Substitutions in a nanobody against a bacterial endonuclease/exonuclease/phosphatase domain

Target sequence: MKDKEIPTLIGGDFNIIPEDKDCYNPKAWEGDALFRPESINLWRSMLNIGYSDAFRIHNNRAAQFTFWDYQGGAWQKDHGIRIDHFLLSPEIADRMKSCTIDRAPRDKEKASDHTPIILEIHD

Starting nanobody (VHH) sequence: QVQLQESGGGLVQAGGSLRLSCAASGSDSRTILTGWYRQAPGKQRELLASISEVGRTDYADSVKDRFTISRDNAKNTVYLQINSLKPEDTAVYYCNSLNLDSHARLLDYWGQGTQVTVSS

Structure prediction before any mutation:
Amino acid sequence: MKDKEIPTLIGGDFNIIPEDKDCYNPKAWEGDALFRPESINLWRSMLNIGYSDAFRIHNNRAAQFTFWDYQGGAWQKDHGIRIDHFLLSPEIADRMKSCTIDRAPRDKEKASDHTPIILEIHD
Amino acid sequence: QVQLQESGGGLVQAGGSLRLSCAASGSDSRTILTGWYRQAPGKQRELLASISEVGRTDYADSVKDRFTISRDNAKNTVYLQINSLKPEDTAVYYCNSLNLDSHARLLDYWGQGTQVTVSS
Repeated sequence: MKDKEIPTLIGGDFNIIPEDKDCYNPKAWEGDALFRPESINLWRSMLNIGYSDAFRIHNNRAAQFTFWDYQGGAWQKDHGIRIDHFLLSPEIADRMKSCTIDRAPRDKEKASDHTPIILEIHD
Repeated sequence: QVQLQESGGGLVQAGGSLRLSCAASGSDSRTILTGWYRQAPGKQRELLASISEVGRTDYADSVKDRFTISRDNAKNTVYLQINSLKPEDTAVYYCNSLNLDSHARLLDYWGQGTQVTVSS
């Protein structure tokens, strides 16, 4: 059977922490809906059928977060999690130039508890 | 908006087979991935198999030699053929649909489940 791809870009807050290195303290999130095996299984299923985690194509470092709670000094302590993602079908992934996390807006007054994730794609 | 209806469960002797069905209705959103899960009493829900809109499949190692997922697009139905059943396969089986809405948001939907009971 010849499989065809429908070029697809999915972005936003997935409310899923994909791996331990996407969390400042995996034990602190054990059992949370964002870190439950069911959530990780859905994420892995998307990867297994050919989608790519755009950020992880070029960056495998730990502590690359997109969300810090307002409470408990989480921002100052870098107590974050990575829950904002781009999932790219293979054709889109092949055209990816970069995917970066912009921490600067989160450091500002009245900031969102999330920070932007930015995807650049070749034409 | 999407309703998923599982069917095909029941009581079966060890070594037997069942075909579970997941019929989707009620939405014009695009289905990216359909999966079958099960949950035995006192255990976490586990992913068994998934099938994409273009027919790519993936299986949990525990079932890949015995279970087969397939899709009939004309009927908007995804099947799970479960063969060589063992008492430890006894669980409620759920289907799940991951859909992309018109605003490129990923939405998930769950069926109510169908009971599979395997007697020794």

The target is a bacterial endonuclease/exonuclease/phosphatase domain-containing protein. In the starting complex, the binder's three CDR loops and part of its framework meet a helical face of the target bearing Leu42, Met46 and Ile49, along with nearby Ile6, Ile10 and Phe14. Residues are numbered sequentially along each chain, not by an antibody scheme.

All structures and outcomes here are computed, and none has been confirmed by experiment. Each design makes substitutions in the working design, the best binder so far, and is compared with it.

1. Binder CDR2 residues Ser52 and Glu53 rest against target Ile49 and Ile6, respectively. How would binding shift with Ser52→Ala + Glu53→Lys?

Result: It would probably weaken sharply. The model cannot place the binder reliably, so there are no new contacts to interpret. Losing a hydroxyl or reversing a charge could each be responsible. The starting sequence remains the working design.

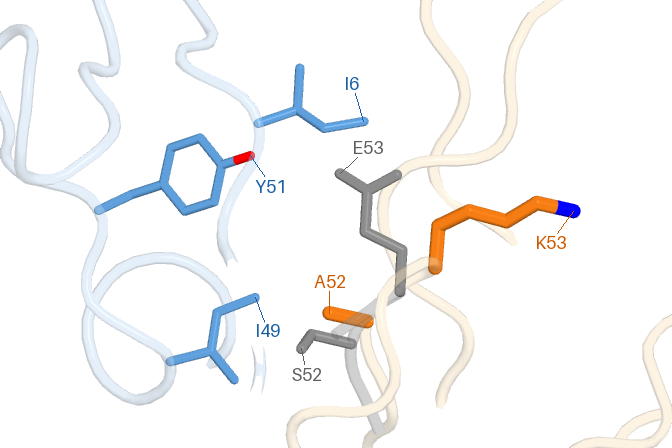
Ser52→Ala + Glu53→Lys near target Ile6, Ile49 and Tyr51, with old side chains gray, new ones orange and target residues blue. In every panel, a dashed line is a polar contact in that particular model; some don't hold up in repeat predictions, and the text doesn't count them.

2. Binder Ser52 lies against target Ile49, and Leu98 in CDR3 against target Met46. Is Ser52→Trp + Leu98→Val an improvement?

Result: No, it is predicted to be a large step backward, and is dropped. Again no trustworthy pose emerges. Tryptophan may crowd the helix, or the shorter valine may leave a gap.

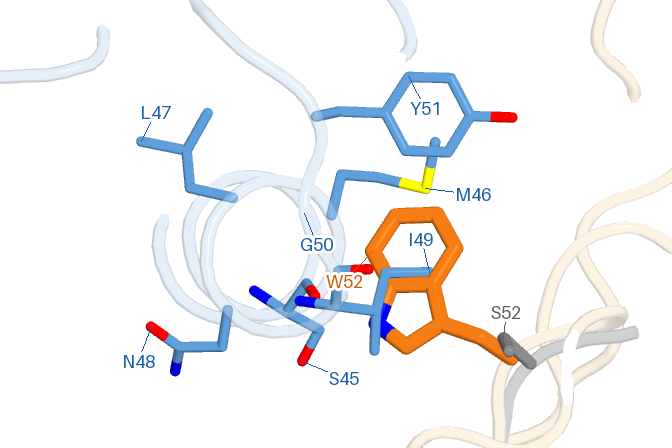
Ser52→Trp laid onto the earlier pose, beside target Ser45, Met46, Ile49 and Tyr51.

3. Binder Arg56 in CDR2 leans on target Ile49, while Leu98 touches target Met46. Should we expect Arg56→Tyr + Leu98→Trp to boost binding?

Result: Yes, a boost is likely, and this becomes the working design. The pose shifts. Tyr56 keeps the Ile49 contact, packs on target Met1 and hydrogen-bonds to the backbone of Met1 and Lys4. Trp98 settles on target Leu42, and binder Ser50 gains a hydrogen bond to target Ser45. Broad aromatic rings plausibly suit these nonpolar surfaces, though neither substitution can take the credit alone.

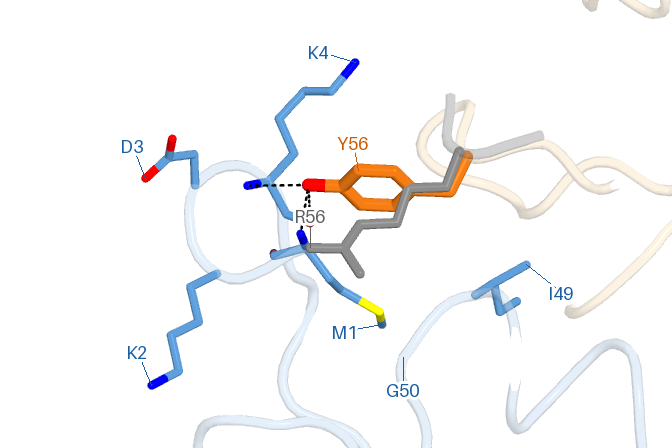
Arg56→Tyr with target Met1, Lys4 and Ile49.

4. In CDR1 of the working design, Arg30 hydrogen-bonds to target Thr8. Does Arg30→His enhance affinity?

Result: Yes, predicted affinity is enhanced, and His30 is kept. Histidine makes no lasting target contact. Instead, binder Ile32 moves from target Met46 to Ile10, and binder Ala104 and Leu106 form backbone-to-backbone hydrogen bonds with target Asp13. Removing the long arginine may let the loops seat differently, which would make the benefit indirect.

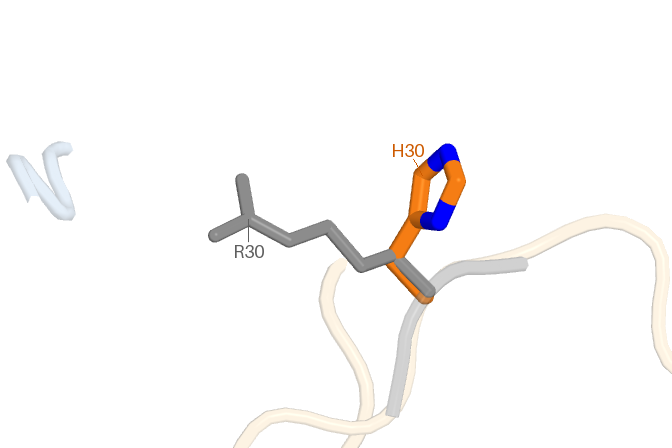
Arg30→His, with the old binder laid onto the new pose and no target residue close enough to draw.

5. Binder Ser52 now only grazes target Ile49, while Trp98 packs against target Glu38, Ser39 and Leu42. How would binding shift with Ser52→Val + Trp98→Met?

Result: It would likely weaken, so the working design stands. The binder adopts a different pose, with Met98 on target Arg61 and Val52 brushing target Tyr24 and Ala62. The tryptophan ring may help hold the binder on the helix, although valine could also cause the move.

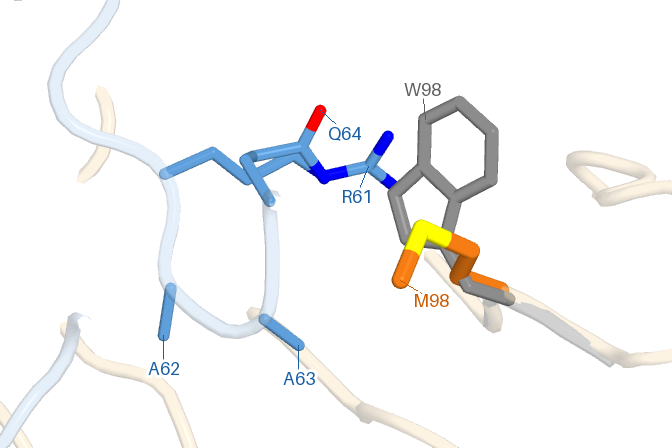
Trp98→Met near target Arg61 and Ala62, with the old binder laid onto the new pose.

6. Binder Ile32 contacts target Ile10. Binder Tyr56 packs on target Met1 and Ile49 and hydrogen-bonds to the backbone of Lys4 and Ile6. Is Ile32→Leu + Tyr56→Arg an improvement?

Result: No, the prediction is far worse, and the pair is discarded. Leu32 still reaches Ile10, while Arg56 retains only Ile49. The lost tyrosine contacts or leucine's different branching could matter, and this design cannot separate them.

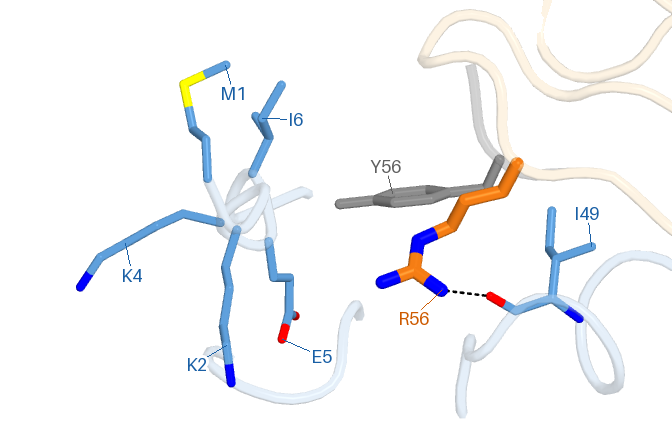
Tyr56→Arg with target Met1, Lys4, Ile6 and Ile49.

7. Binder Leu33 in CDR1 sits on target Leu42 and Met46, and Tyr56 still bridges the target's N-terminus and Ile49. Should we expect Leu33→Met + Tyr56→Arg to boost binding?

Result: Yes, a boost is predicted, and both are carried forward. Met33 spans target Leu42, Ser45, Met46 and Ile49, while Arg56 packs on Ile49 and hydrogen-bonds to its backbone. Binder framework residues Tyr37 and Arg45 engage target Glu38. Flexible methionine probably follows the helix surface better than leucine. Since Arg56 is acceptable here, Leu32 becomes the likelier cause of the decline in design 6.

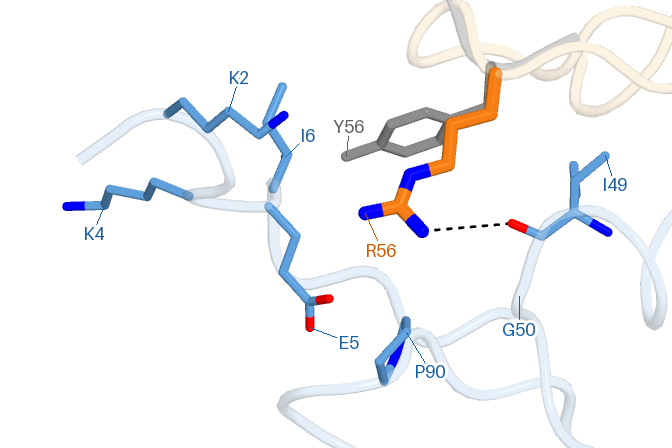
Tyr56→Arg with target Lys4, Ile6, Ile49 and Gly50.

8. Binder Ser52 lies at the edge of target Ile49 and Tyr51, and Asn96 in CDR3 just reaches target Leu42. Does Ser52→Arg + Asn96→Gln enhance affinity?

Result: No, predicted affinity is greatly diminished, and neither is kept. The pose is too uncertain to read. Arginine may not fit, but size alone cannot account for position 52, since the design with alanine also fared badly.

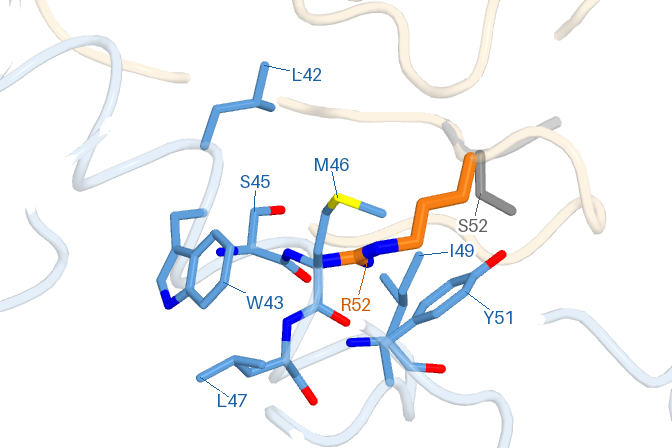
Ser52→Arg laid onto the earlier pose, near target Met46, Ile49 and Tyr51.

9. In CDR2, binder Ser50 hydrogen-bonds to target Ser45. Binder Asp58 bonds to target Ser45 and Asn48 and packs against Asn48 and Ile49. How would binding shift with Ser50→Gly + Asp58→Tyr?

Result: It would probably not shift, and the working design stays. Gly50 has no stable contact, Tyr58 covers Ser45, Asn48 and Ile49, and binder Ser52 gains a hydrogen bond to target Tyr51. These contacts may offset the lost hydrogen bonds.

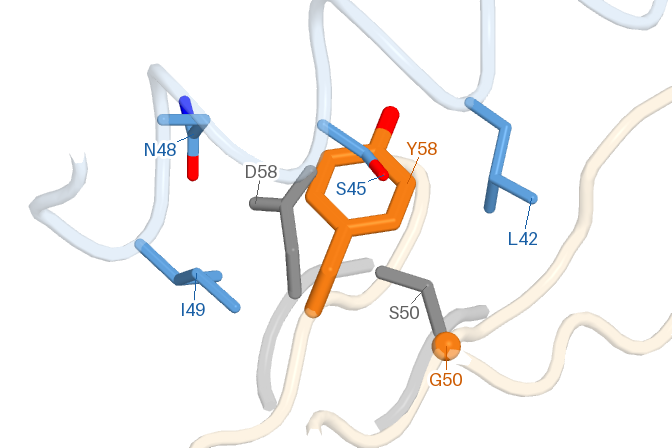
Ser50→Gly + Asp58→Tyr with target Leu42, Ser45, Asn48 and Ile49.

10. Binder Val54 in CDR2 rests on target Ile6, and Arg105 in CDR3 skims target Asp13. Is Val54→Asp + Arg105→Thr an improvement?

Result: No, it is predicted to be on par and is not adopted. Asp54 only brushes target Lys4, Ile6 and Tyr51, and Thr105 stays loosely near target Asp13 and Asn15. Both positions appear peripheral.

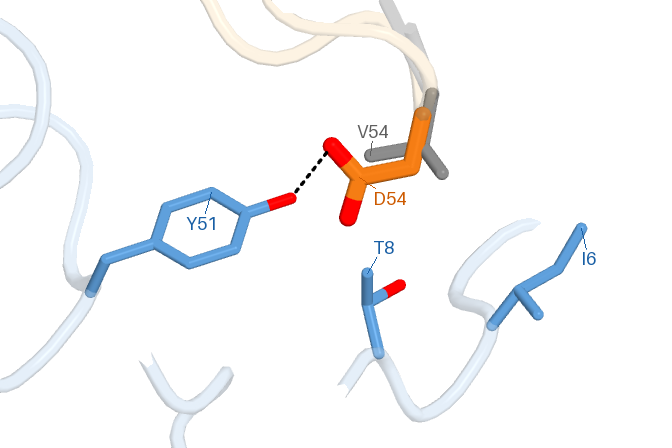
Val54→Asp with target Ile6, Thr8 and Tyr51.

11. Binder Thr57 in CDR2 makes a glancing contact with target Ile49. Should we expect Thr57→Val to boost binding?

Result: No, expect no change, so Thr57 stays. Valine touches Ile49 just as lightly. Swapping a hydroxyl for a methyl probably achieves little where so little surface is buried.

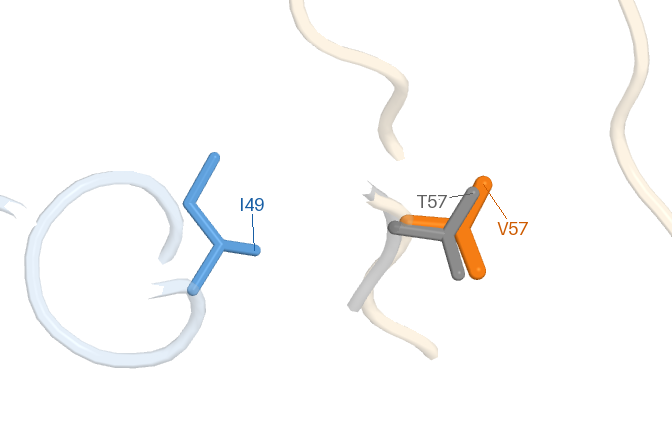
Thr57→Val beside target Ile49.

12. In CDR3, binder Leu100 packs on target Ile10, and Arg105 lies loosely by target Asp13. Does Leu100→Trp + Arg105→His enhance affinity?

Result: No, predicted affinity is diminished, and the pair is rejected. Trp100 reaches a hydrophobic cluster of target Ile10, Phe14, Ile16, Leu42, Trp43, Met46 and Leu87, while His105 holds no contact. However, the pose shifts: binder Ile32 loses Ile10, and Met33 loses Leu42 and Ser45. The large ring may win its contacts at the expense of CDR1.

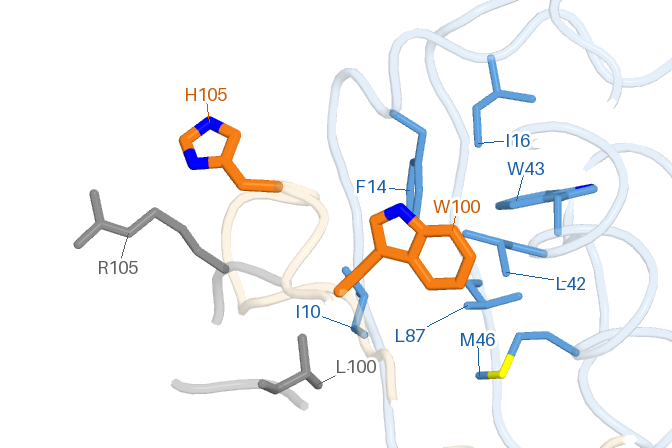
Leu100→Trp + Arg105→His, with the old binder laid onto the new pose, near target Ile10, Phe14, Trp43 and Met46.

13. Binder Leu106 in CDR3 packs on target Phe14 and shares a backbone hydrogen bond with target Asp13. How would binding shift with Leu106→Phe?

Result: It would likely weaken greatly, so Leu106 stays. Phe106 keeps both interactions and adds target Met46, but binder Met33, Asp58 and Trp98 lose their contacts with target Ser45, Ile49 and Trp43, respectively. The rigid ring may wedge the surfaces apart, though these modest losses do not fully explain so large a drop.

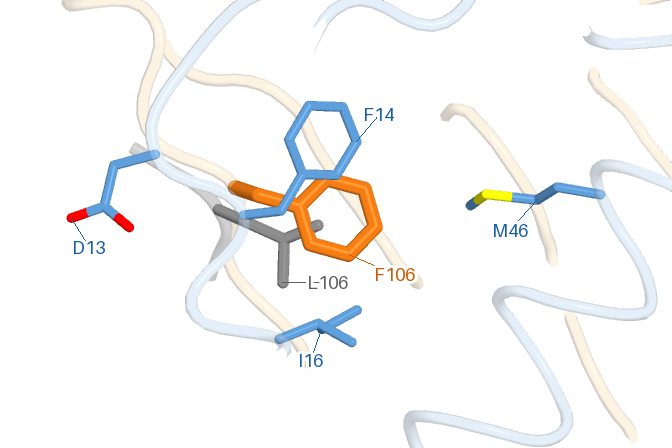
Leu106→Phe with target Asp13, Phe14, Ile16 and Met46.

14. Binder Ser50 hydrogen-bonds to target Ser45, Leu100 contacts target Ile10, and Asp108 in CDR3 hardly reaches target Ser39. Is Ser50→Gly + Leu100→Met + Asp108→Gln an improvement?

Result: Yes, a predicted improvement, and all three enter the working design. Gly50 gives up the hydrogen bond, Met100 packs on target Phe14, and Gln108 hydrogen-bonds to Ser39. Methionine may fit the hydrophobic patch without tryptophan's bulk, and glutamine reaches farther than aspartate. Their separate contributions are unknown.

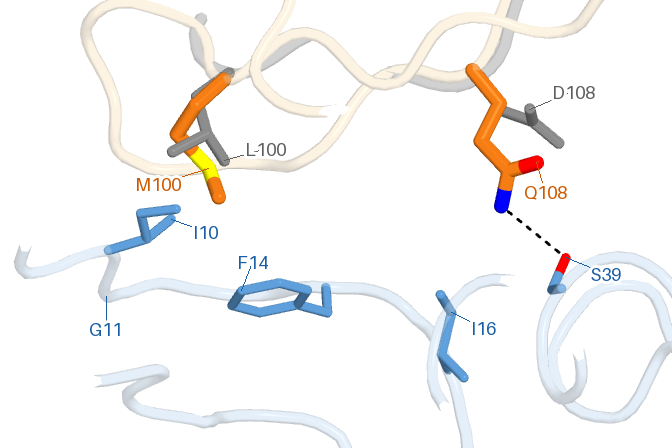
Leu100→Met + Asp108→Gln with target Ile10, Phe14, Ile16 and Ser39.

15. Binder Arg105 still has only a faint contact with target Asp13. Should we expect Arg105→Asn to boost binding?

Result: No, the prediction is essentially unchanged, and Arg105 stays. Asparagine makes the same faint contact. The positive charge seems to contribute little despite the nearby aspartate, which the neighboring binder residues hold through the backbone.

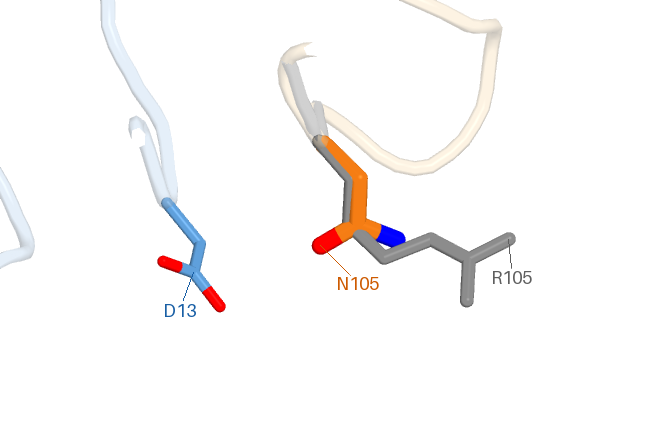
Arg105→Asn beside target Asp13.

16. Binder Trp98 covers target Ile16, Ser39, Leu42 and Trp43, and Gln108 hydrogen-bonds to Ser39. Does Trp98→Leu + Gln108→Pro enhance affinity?

Result: No, modelled affinity falls steeply, and both are discarded. Leu98 reaches only Leu42, Pro108 makes no persistent contact, and binder Met100 loses target Phe14. Leucine probably underfills the space, and proline may also distort CDR3.

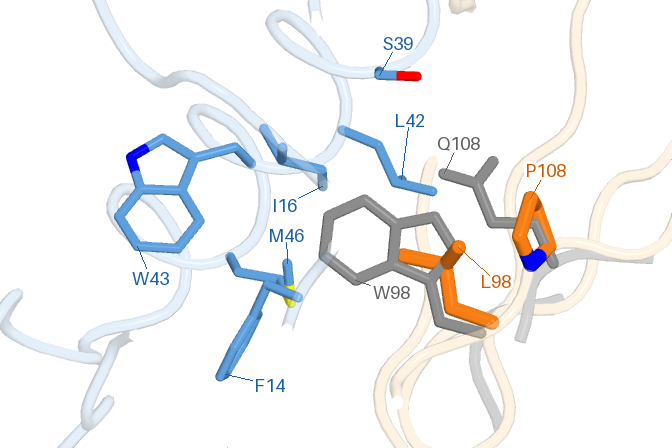
Trp98→Leu + Gln108→Pro with target Phe14, Ile16, Ser39, Leu42 and Trp43.

17. Binder Ile32 sits against target Ile10. Binder Asp58 hydrogen-bonds to target Ser45 and Asn48 and also touches Ile49. How would binding shift with Ile32→Val + Asp58→Lys?

Result: It would probably weaken sharply, so the working design stands. No dependable pose is found. Valine may fall short of Ile10, or lysine may suit the helix poorly. Lost hydrogen bonds alone seem insufficient, since Tyr58 was tolerated in design 9.

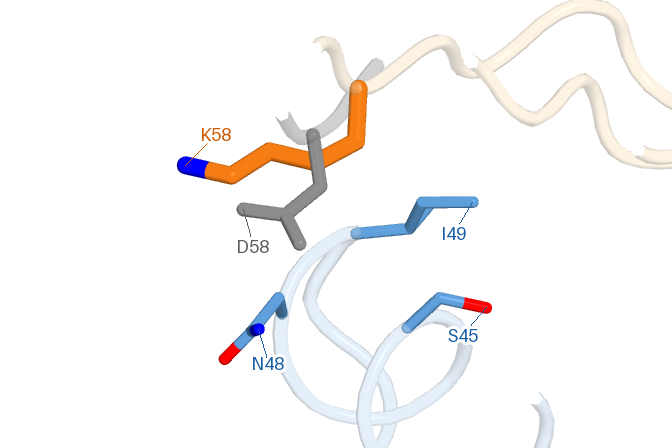
Asp58→Lys with target Ser45, Asn48 and Ile49.

18. Binder Met33 spans target Leu42, Ser45, Met46 and Ile49, neighboring Thr34 grazes Leu42, and Trp98 covers target Ile16, Ser39, Leu42 and Trp43. Is Met33→Leu + Thr34→Asn + Trp98→Leu an improvement?

Result: No, a large decline is predicted, and none is kept. Leu33 retains only Leu42 and Met46, Leu98 only Leu42, and Asn34 has no stable contact. Binder Met100 again loses target Phe14, as in design 16, suggesting that Trp98 supports the packing around it.

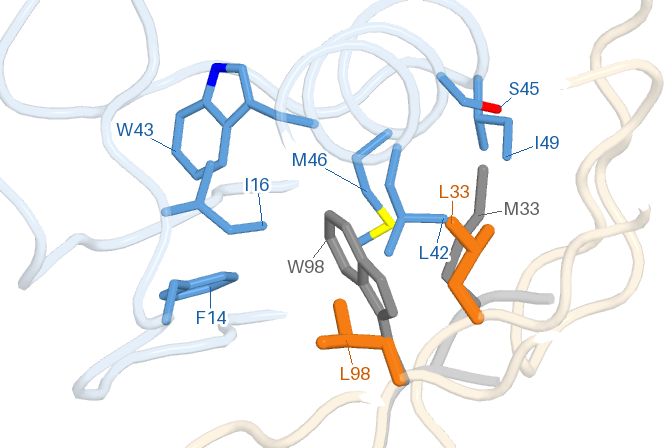
Met33→Leu + Trp98→Leu with target Ile16, Leu42, Trp43, Met46 and Ile49.

The best overall is design 14, predicted to bind far better than the start and with a confidently modelled interface. It carries Arg30→His + Leu33→Met + Ser50→Gly + Leu98→Trp + Leu100→Met + Asp108→Gln, with position 56 back at arginine.

Final sequence: QVQLQESGGGLVQAGGSLRLSCAASGSDSHTIMTGWYRQAPGKQRELLAGISEVGRTDYADSVKDRFTISRDNAKNTVYLQINSLKPEDTAVYYCNSWNMDSHARLLQYWGQGTQVTVSS

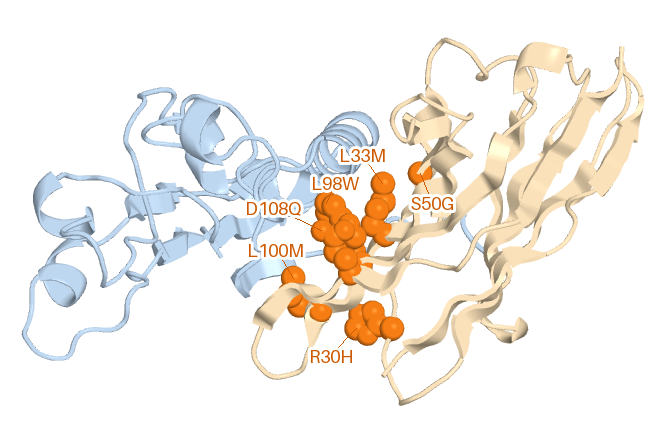
The final complex, with the target pale blue, the binder pale orange and side chains that differ from the start shown as orange spheres.

The predictions favor a closely fitted hydrophobic center: flexible Met33 along the target helix from Leu42 to Ile49, broad Trp98 over target Ile16, Leu42 and Trp43, Ile32 on target Ile10, and medium-sized Met100 and Leu106 on target Phe14. Around it, they favor hydrogen bonds from Gln108 to target Ser39, from the backbone of Ala104 and Leu106 to target Asp13, and from framework Tyr37 to the backbone of target Glu38. Binder position 58 covers target Ser45 and Asn48, with aspartate or, alongside Gly50, tyrosine. Histidine is preferred to arginine at position 30, while positions 54, 57 and 105 look permissive.

The predictions disfavor phenylalanine at binder position 106. They also caution against tryptophan at 100, smaller side chains at 98, lysine at 58, and replacing Ile32 or Ser52, although those changes were only tested alongside others. On this target, an added contact appears worthwhile only when the rest of the interface stays seated.